# Mutating a minibinder against a phage terminase small subunit

The target is a P27 family phage terminase small subunit from Bacillaceae, possibly a single domain of it.

Target sequence: MNPEIEELYEKILEQVQQLGEIRDTDKVVIERLAFNIHTAKECEQKLLNEGFILEGLHGLKEHPAVAIKNKSEAKIREGFVLLGLDFASQLKKKASDDGKDPWSDFL

Starting binder: LAEEIVEALRAGDVEGARRLMRRALEDYEEAVIAYLKVMRLVQEALRSPEKYSPENLRSMINFYGDFGRALMDFLSRNQ

Predicted complex (target, then binder):
């Protein structure tokens, strides 16, 4: 495993553990999150170095890292939703738990 | 960088927190980690609201919402 991805996984896991109980399936989602964050970062660096447009065999073409970066970003967003880390999910989680909805006065 | 954002919010320095947020949003990893730490801060504050002035609590919650929106925009900027 890439050491940078493993380190990011541990950082994310540490933060998410503080939010509540973690299932084994949540750990899989966190691992994918770390992978896709790293992938998006790598793709962005490559695009900054090489540009978005390459000269191919049959003329100009889009750099392959553009599509990979966009897919990785979509997977990061998906991971946030699956873990309930987005703002809207936090509102639903609080409303469905045994506590009061503390967000209503501020939203 | 993430810890600095949390410290600024606790001190009521919302403008300082925003400057740090903009810097975090230049890097996927920094942005995600900072967002998660702000989320934890807000959740803690909502569970123990007596520890914070109402003004500070409101600014923390508003900042969290703003950061969440900014992070989603960051993750969608090439879509």
């Amino acid at each position: 495993m890439n050491p940078e991805i493993e380190e990011l996984y541990e950082k994310i896991l540490e933060q998410v553990q503080q939010l509540g109980e973690i299932r084994d399936t949540d750990k899989v989602v966190i691992e994918r999150l770390a992978f896709n964050i790293h992938t998006a970062k790598e793709c962005e660096q490559k695009l900054l170095n090489e540009g978005f447009i390459l000269e191919g065999l049959h003329g100009l073409k889009e750099h392959p890292a553009v599509a990979i970066k966009n897919k990785s970003e979509a997977k990061i967003r998906e991971g946030f939703v699956l873990l309930g880390l987005d703002f809207a999910s936090q509102l639903k989680k609080k409303a469905s738990d045994d506590g009061k909805d503390p967000w209503s006065d501020f939203l | 960088l993430a810890e600095e954002i949390v410290e600024a919010l606790r001190a009521g320095d919302v403008e300082g927190a925003r400057r740090l947020m903009r810097r975090a949003l230049e890097d996927y990893e920094e942005a995600v980690i900072a967002y998660l730490k702000v989320m934890r801060l807000v959740q803690e504050a909502l569970r123990s609201p007596e520890k914070y002035s109402p003004e500070n609590l409101r600014s923390m919650i508003n900042f969290y919402g703003d950061f969440g929106r900014a992070l989603m925009d960051f993750l969608s900027r090439n879509q």

Every structure and outcome described here comes from computation, and none has been measured.

## Leu46→Pro

The first candidate replaces Leu46, which sits in the binder's third helix and rests against target Trp103. In a word, the prediction for Leu46→Pro is neutral.

Proline touches the neighboring target Pro102 instead. It often strains a helix, but any such cost is not apparent here. The starting binder remains the working design.

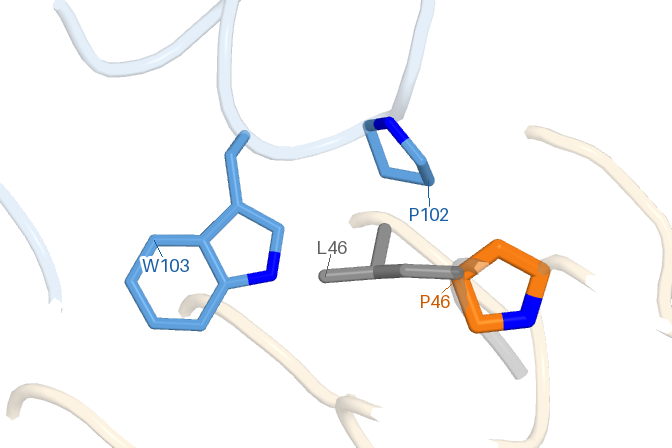
Leu46→Pro is shown with the old side chain in gray, the new one in orange, and target Pro102 and Trp103 in blue. Each close-up shows one of several predicted models, with close polar atoms joined by dashes; the description keeps to bonds found in a majority of the models.

## Ile61→Gln/Leu71→His

Both mutations fall in the binder's fourth helix, where Ile61 meets target Trp103 and Phe106, and Leu71 meets target Phe80. Compared with the working design, this candidate is judged equivalent in predicted binding.

Gln61 and His71 keep the same aromatic partners, while binder Asn78 loses a backbone hydrogen bond to target Asn70. The polar replacements may be large enough to cover much the same surface. Neither is kept.

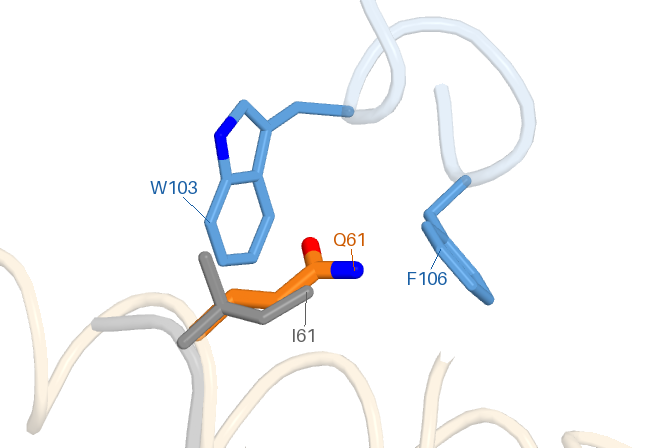
Ile61→Gln is shown beside target Trp103 and Phe106.

## Arg47→Gln

Binder Arg47, in the third helix, holds its positive charge close to that of target Lys94. The predicted outcome is no change in affinity.

Glutamine removes the like-charge pairing but finds no lasting contact. The repulsion is probably mild, since long, flexible side chains can move apart. Arg47 stays.

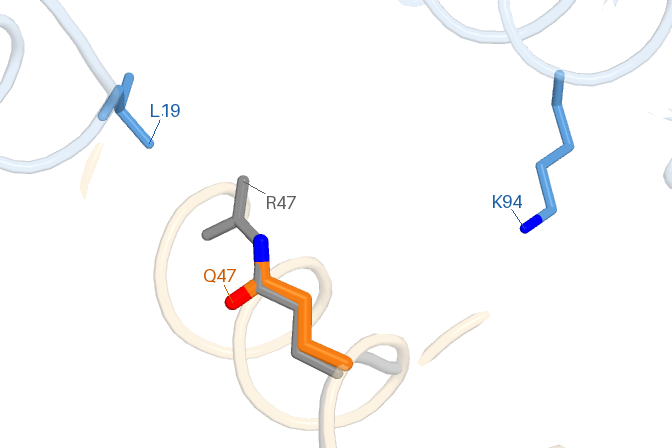
Arg47→Gln appears with target Leu19 and Lys94.

## Asp27→Glu

Asp27, in a binder loop, forms a salt bridge with target Lys41. With Asp27→Glu, the binder is expected to hold the target about as tightly as the working design does.

The longer glutamate preserves the bridge and also lies against the lysine, and binder Leu57 picks up target Phe106. Either acid seems to serve, and Asp27 is retained.

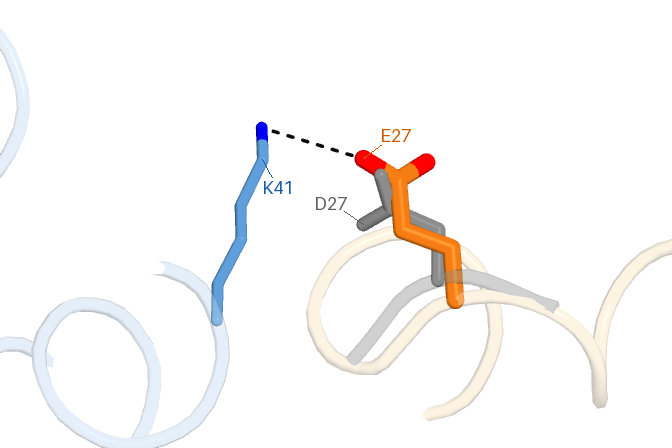
Asp27→Glu is drawn next to target Lys41.

## Met39→Ile/Gly68→His

Met39, in the binder's third helix, nestles against target Leu19, Leu85 and Gln90, while Gly68, in the fourth, has no consistent partner. For this pair of mutations, predicted binding is higher.

Ile39 keeps the methionine's partners, and His68 reaches target Asp86 and Phe87. Binder Leu36 gains target Val16, while binder Arg40 lets go of target Gln15. Histidine may fill space that glycine leaves empty, and isoleucine may offer similar packing with less flexibility, but their contributions cannot be separated. Both enter the working design.

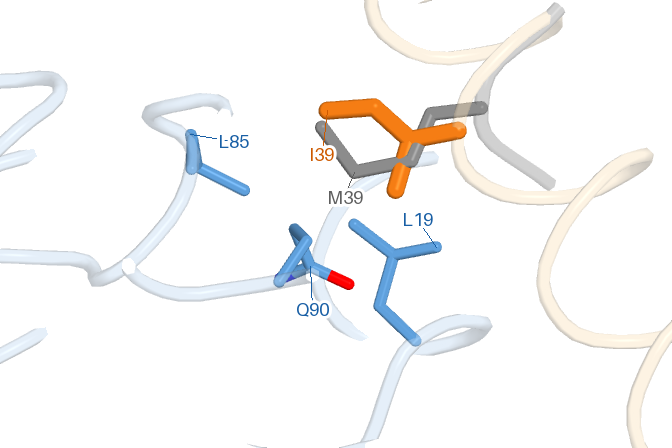
Met39→Ile is shown among target Leu19, Leu85 and Gln90.

## Leu46→Ile

Binder Leu46 now lies against target Lys94 as well as Trp103. The modelled effect of Leu46→Ile on target engagement is essentially nil.

Isoleucine touches the same residues, and binder Ser76 loses a hydrogen bond to target Arg77. Together with the proline result, this suggests that position 46 is tolerant of side-chain shape. Leucine stays.

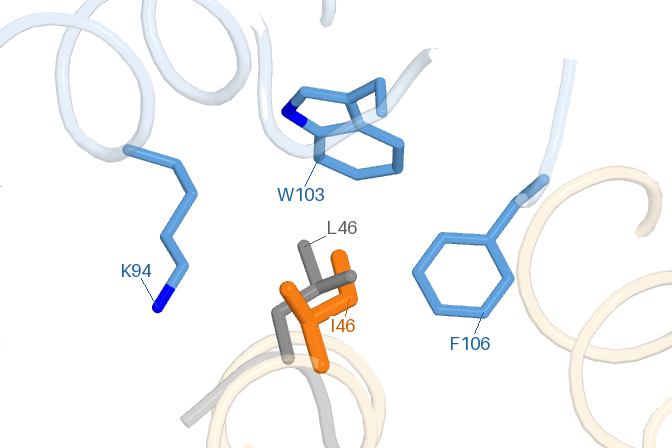
Leu46→Ile appears with target Lys94, Trp103 and Phe106.

## Val32→Leu/Arg47→Trp

In the binder's third helix, Val32 contacts target Ile37 and Phe80, and Arg47 remains near target Lys94. A one-word summary of this candidate's prediction would be neutral.

Leu32 adds target Ile12 and Leu33 to the valine's partners, whereas Trp47 only grazes the lysine. Elsewhere, salt bridges appear and some packing disappears, including that of binder His68 with target Phe87. Gains and losses may cancel, and neither mutation is carried forward.

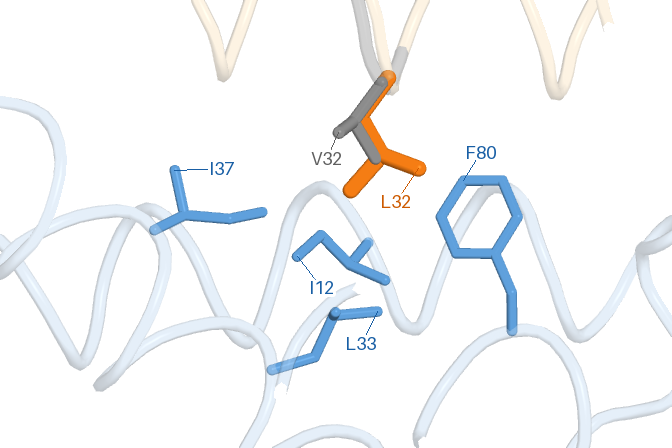
Val32→Leu is shown with target Ile12, Leu33, Ile37 and Phe80.

## Arg40→Val

Binder Arg40, in the third helix, lies along target Gln18 and Leu19. Set against the working design, the Arg40→Val candidate is judged better in predicted binding.

Valine keeps both partners. Binder Ile33 gains target Leu8, while binder Leu36 loses target Val16 and binder Ser76 loses its hydrogen bond to target Arg77. A compact nonpolar group plausibly suits the surface around target Leu19 better than a flexible charge with no salt bridge to the target. Val40 joins the working design.

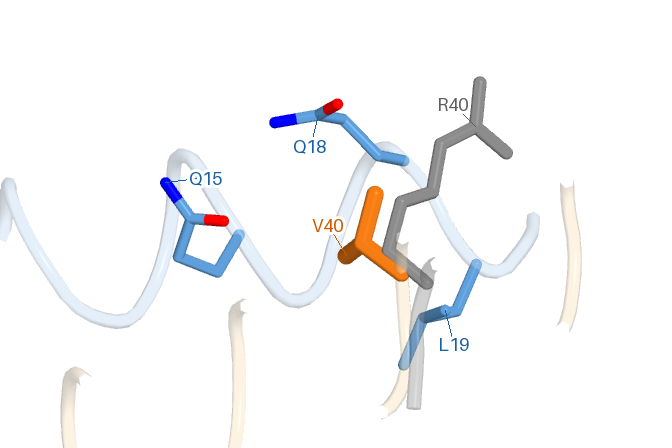
Arg40→Val is drawn with target Gln15, Gln18 and Leu19.

## Lys37→Glu/Ile39→Val

On the same binder helix, Lys37 touches target Gln15, and Ile39 touches target Leu19 and Leu85. The prediction for the pair is unchanged affinity.

Glu37 still meets target Gln15, and Val39 contacts target Leu19 and Gln90. Hydrogen bonds shift elsewhere, and the one from binder Tyr64 to the backbone of target Leu85 disappears. Unless the mutations offset each other, charge seems to matter little at 37, and a smaller branched residue suffices at 39. The working design stands.

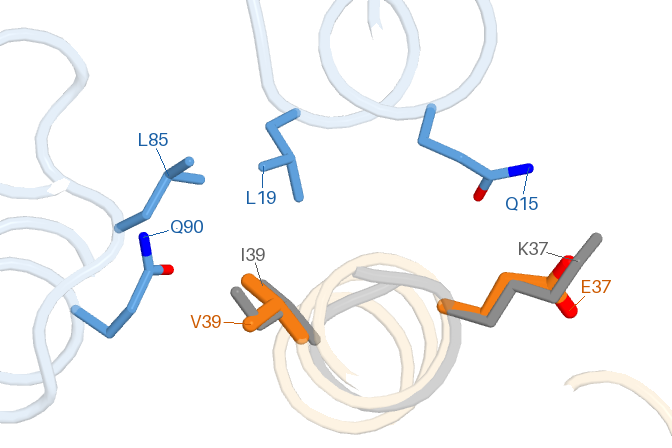
Lys37→Glu/Ile39→Val appears with target Gln15, Leu19, Leu85 and Gln90.

## Glu26→Arg

Glu26, in the binder's second helix, only brushes target Glu44. The binder carrying Glu26→Arg is predicted to bind as avidly as the working design.

Reversing the charge near an acid could create an attraction, but the arginine settles on no target residue. The position is probably too peripheral to matter, and Glu26 stays.

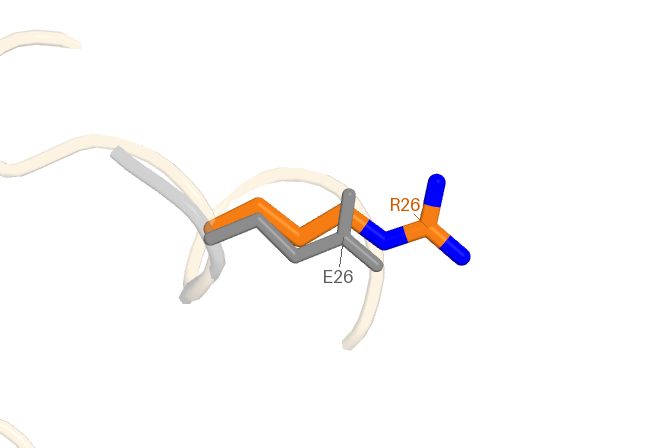
Glu26→Arg is shown with no target residue close enough to draw.

## Glu29→Arg/Leu36→Ala

In the binder's third helix, Glu29 touches target Leu8 and forms a salt bridge with target Lys11, while Leu36 fits against target Ile12, Gln15 and Leu85. For Glu29→Arg/Leu36→Ala, computed binding is lower.

Arg29 makes a salt bridge to target Glu7 and a hydrogen bond to the backbone of target Glu4, but it sits near the target's positive Lys11 and Lys41. Ala36 retains only target Gln15. Charge repulsion, lost hydrophobic packing or both could be responsible. The pair is dropped.

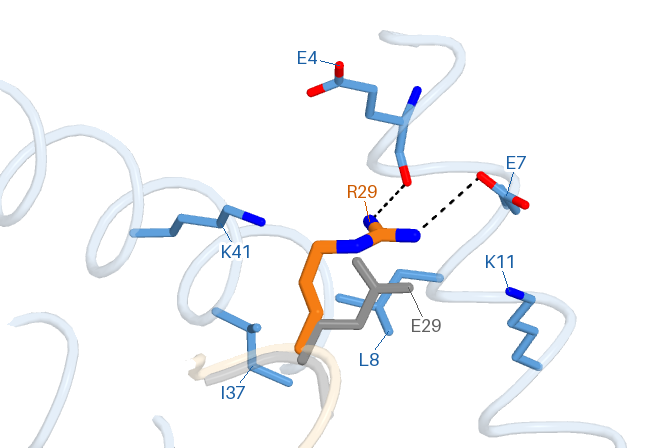
Glu29→Arg is shown with target Glu4, Glu7, Leu8, Lys11, Ile37 and Lys41.

## Tyr64→Phe

Tyr64, in the binder's fourth helix, hydrogen-bonds to the backbone of target Leu85 and Asp86 and leans on target Phe87, Gln90 and Trp103. The modelled effect on target engagement is an improvement.

Phenylalanine gives up those hydrogen bonds and the tryptophan contact but keeps target Phe87 and Gln90. Binder Gln43 gains a hydrogen bond to the backbone of target Gln90. The tyrosine's bonds may not repay the cost of taking its hydroxyl out of water, or the plain ring may let its neighbors settle better. Phe64 is adopted.

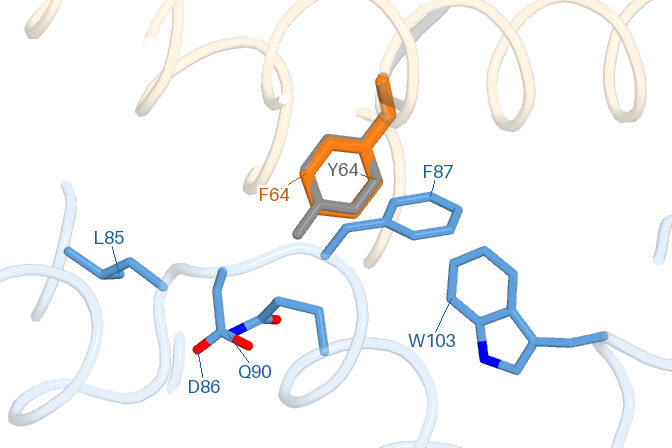
Tyr64→Phe appears with target Leu85, Asp86, Phe87, Gln90 and Trp103.

## Gln79→Leu

Gln79, the binder's C-terminal residue, makes only glancing contact with target Asn70. Put in a word, the prediction for Gln79→Leu is worse.

Leucine makes similarly faint contact with target Phe52, so the contacts do not explain the result. Gln79 stays.

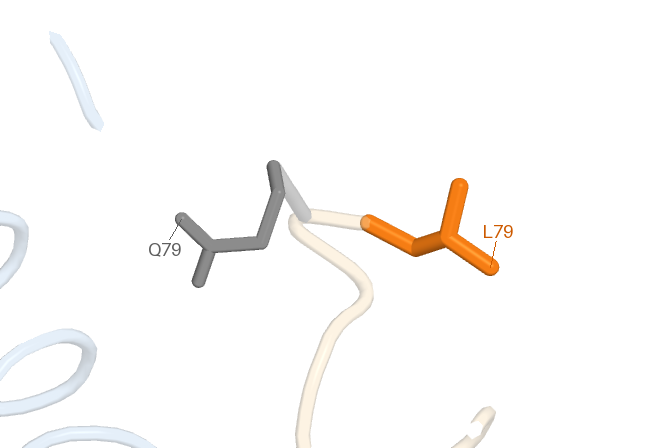
Gln79→Leu is shown with the old binder laid onto the new pose and no target residue near enough to draw.

## Tyr35→Leu

Tyr35, in the binder's third helix, rests on target Phe80 and hydrogen-bonds to the backbone of target Leu85. Weighed against the working design, Tyr35→Leu comes out equivalent in predicted binding.

Leucine keeps target Phe80 without the hydrogen bond, and binder His68 loses target Phe87. Nonpolar packing appears to be enough at this position. The working design keeps Tyr35.

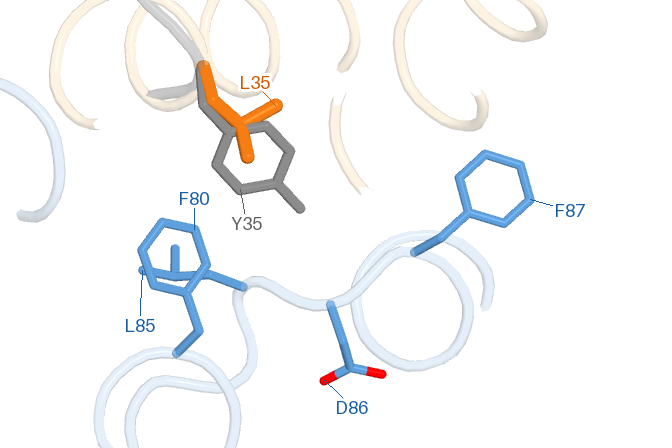
Tyr35→Leu is drawn with target Phe80, Leu85, Asp86 and Phe87.

## Ile39→Tyr

Binder Ile39 sits among target Leu19, Leu85 and Gln90. The predicted outcome of Ile39→Tyr is a loss of affinity.

Tyrosine contacts target Leu19, Leu85 and Phe87 and hydrogen-bonds to the backbone of target Gly84. Binder Gln43, however, trades its hydrogen bonds with target Gln90 for one to the backbone of target Leu19. The ring may be too bulky for a site that accepts methionine, isoleucine and valine. Ile39 remains.

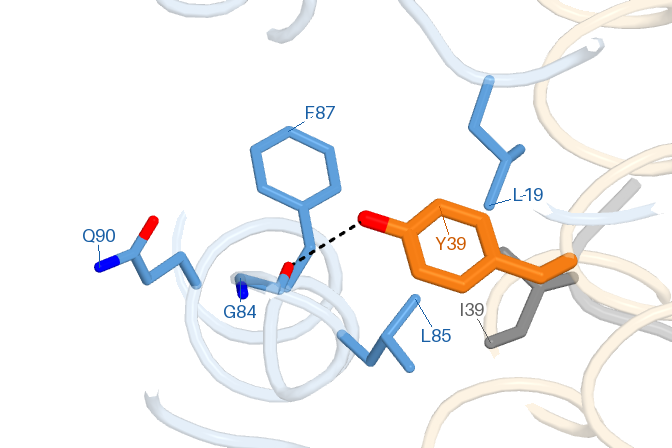
Ile39→Tyr appears with target Leu19, Gly84, Leu85, Phe87 and Gln90.

## Glu44→Ala

The binder's Glu44, in the third helix, has no persistent contact with the target. With Glu44→Ala, the binder is expected to bind about as strongly as the working design.

Alanine finds no partner either, which suggests that this position contributes little to the interface. The mutation is not kept.

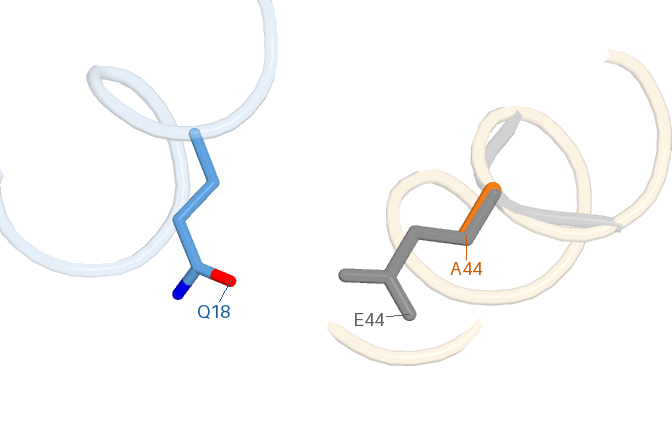
Glu44→Ala is shown with target Gln18.

## Tyr35→His

This candidate changes binder Tyr35, with its ring against target Phe80 and its hydrogen bond to the backbone of target Leu85. For Tyr35→His, predicted binding is lower.

Histidine still touches target Phe80 and lacks the hydrogen bond. Leucine gives up the same bond without penalty, so the likelier cause is histidine's greater polarity beside a hydrophobic ring. Tyr35 stays.

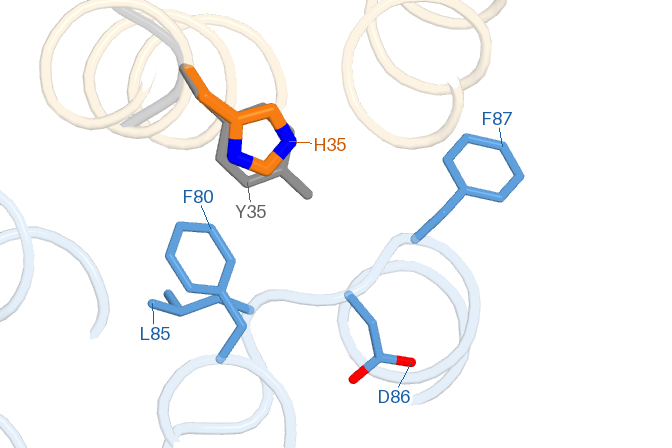
Tyr35→His is drawn with target Phe80, Leu85, Asp86 and Phe87.

## The final design

The best design carries Met39→Ile/Arg40→Val/Tyr64→Phe/Gly68→His. It is predicted to bind far better than the starting binder, and its interface is modelled with confidence.

Final binder: LAEEIVEALRAGDVEGARRLMRRALEDYEEAVIAYLKVIVLVQEALRSPEKYSPENLRSMINFFGDFHRALMDFLSRNQ

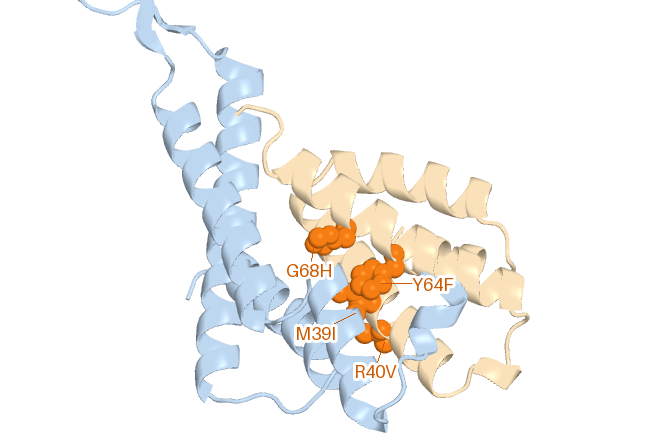
The final complex is shown with the target in pale blue, the binder in pale orange and the side chains that differ from the start as orange spheres.

## What this target wants from a binder

The predictions favor a largely nonpolar face on the binder's third and fourth helices. Near target Leu19 and Leu85, they favor a modest aliphatic residue at binder position 39 and valine over arginine at 40. Against target Phe80, binder position 35 takes tyrosine or leucine. Near target Phe87, phenylalanine is preferred to tyrosine at binder position 64, and His68 is favored when introduced together with Ile39.

Several unchanged binder residues also carry the modelled interface. Val32, Leu71 and Met72 surround target Phe80, Leu36 covers target Ile12, and Leu46 and Ile61 meet target Trp103. On the polar side, binder Asp27 and Glu29 pair with target Lys41 and Lys11, binder Tyr28 hydrogen-bonds to target Glu44, Lys69 and Glu73, and binder Gln43 bonds to target Gln90. The roles of Tyr28, Gln43 and Met72 are inferred from contacts alone.

The predictions argue against tyrosine at binder position 39, histidine at 35, leucine at 79, and arginine at 29 combined with alanine at 36. Changing the peripheral charges at binder positions 26, 44 and 47 brings no predicted gain. Overall, matching a side chain's size and polarity to its site appears to count for more than adding contacts.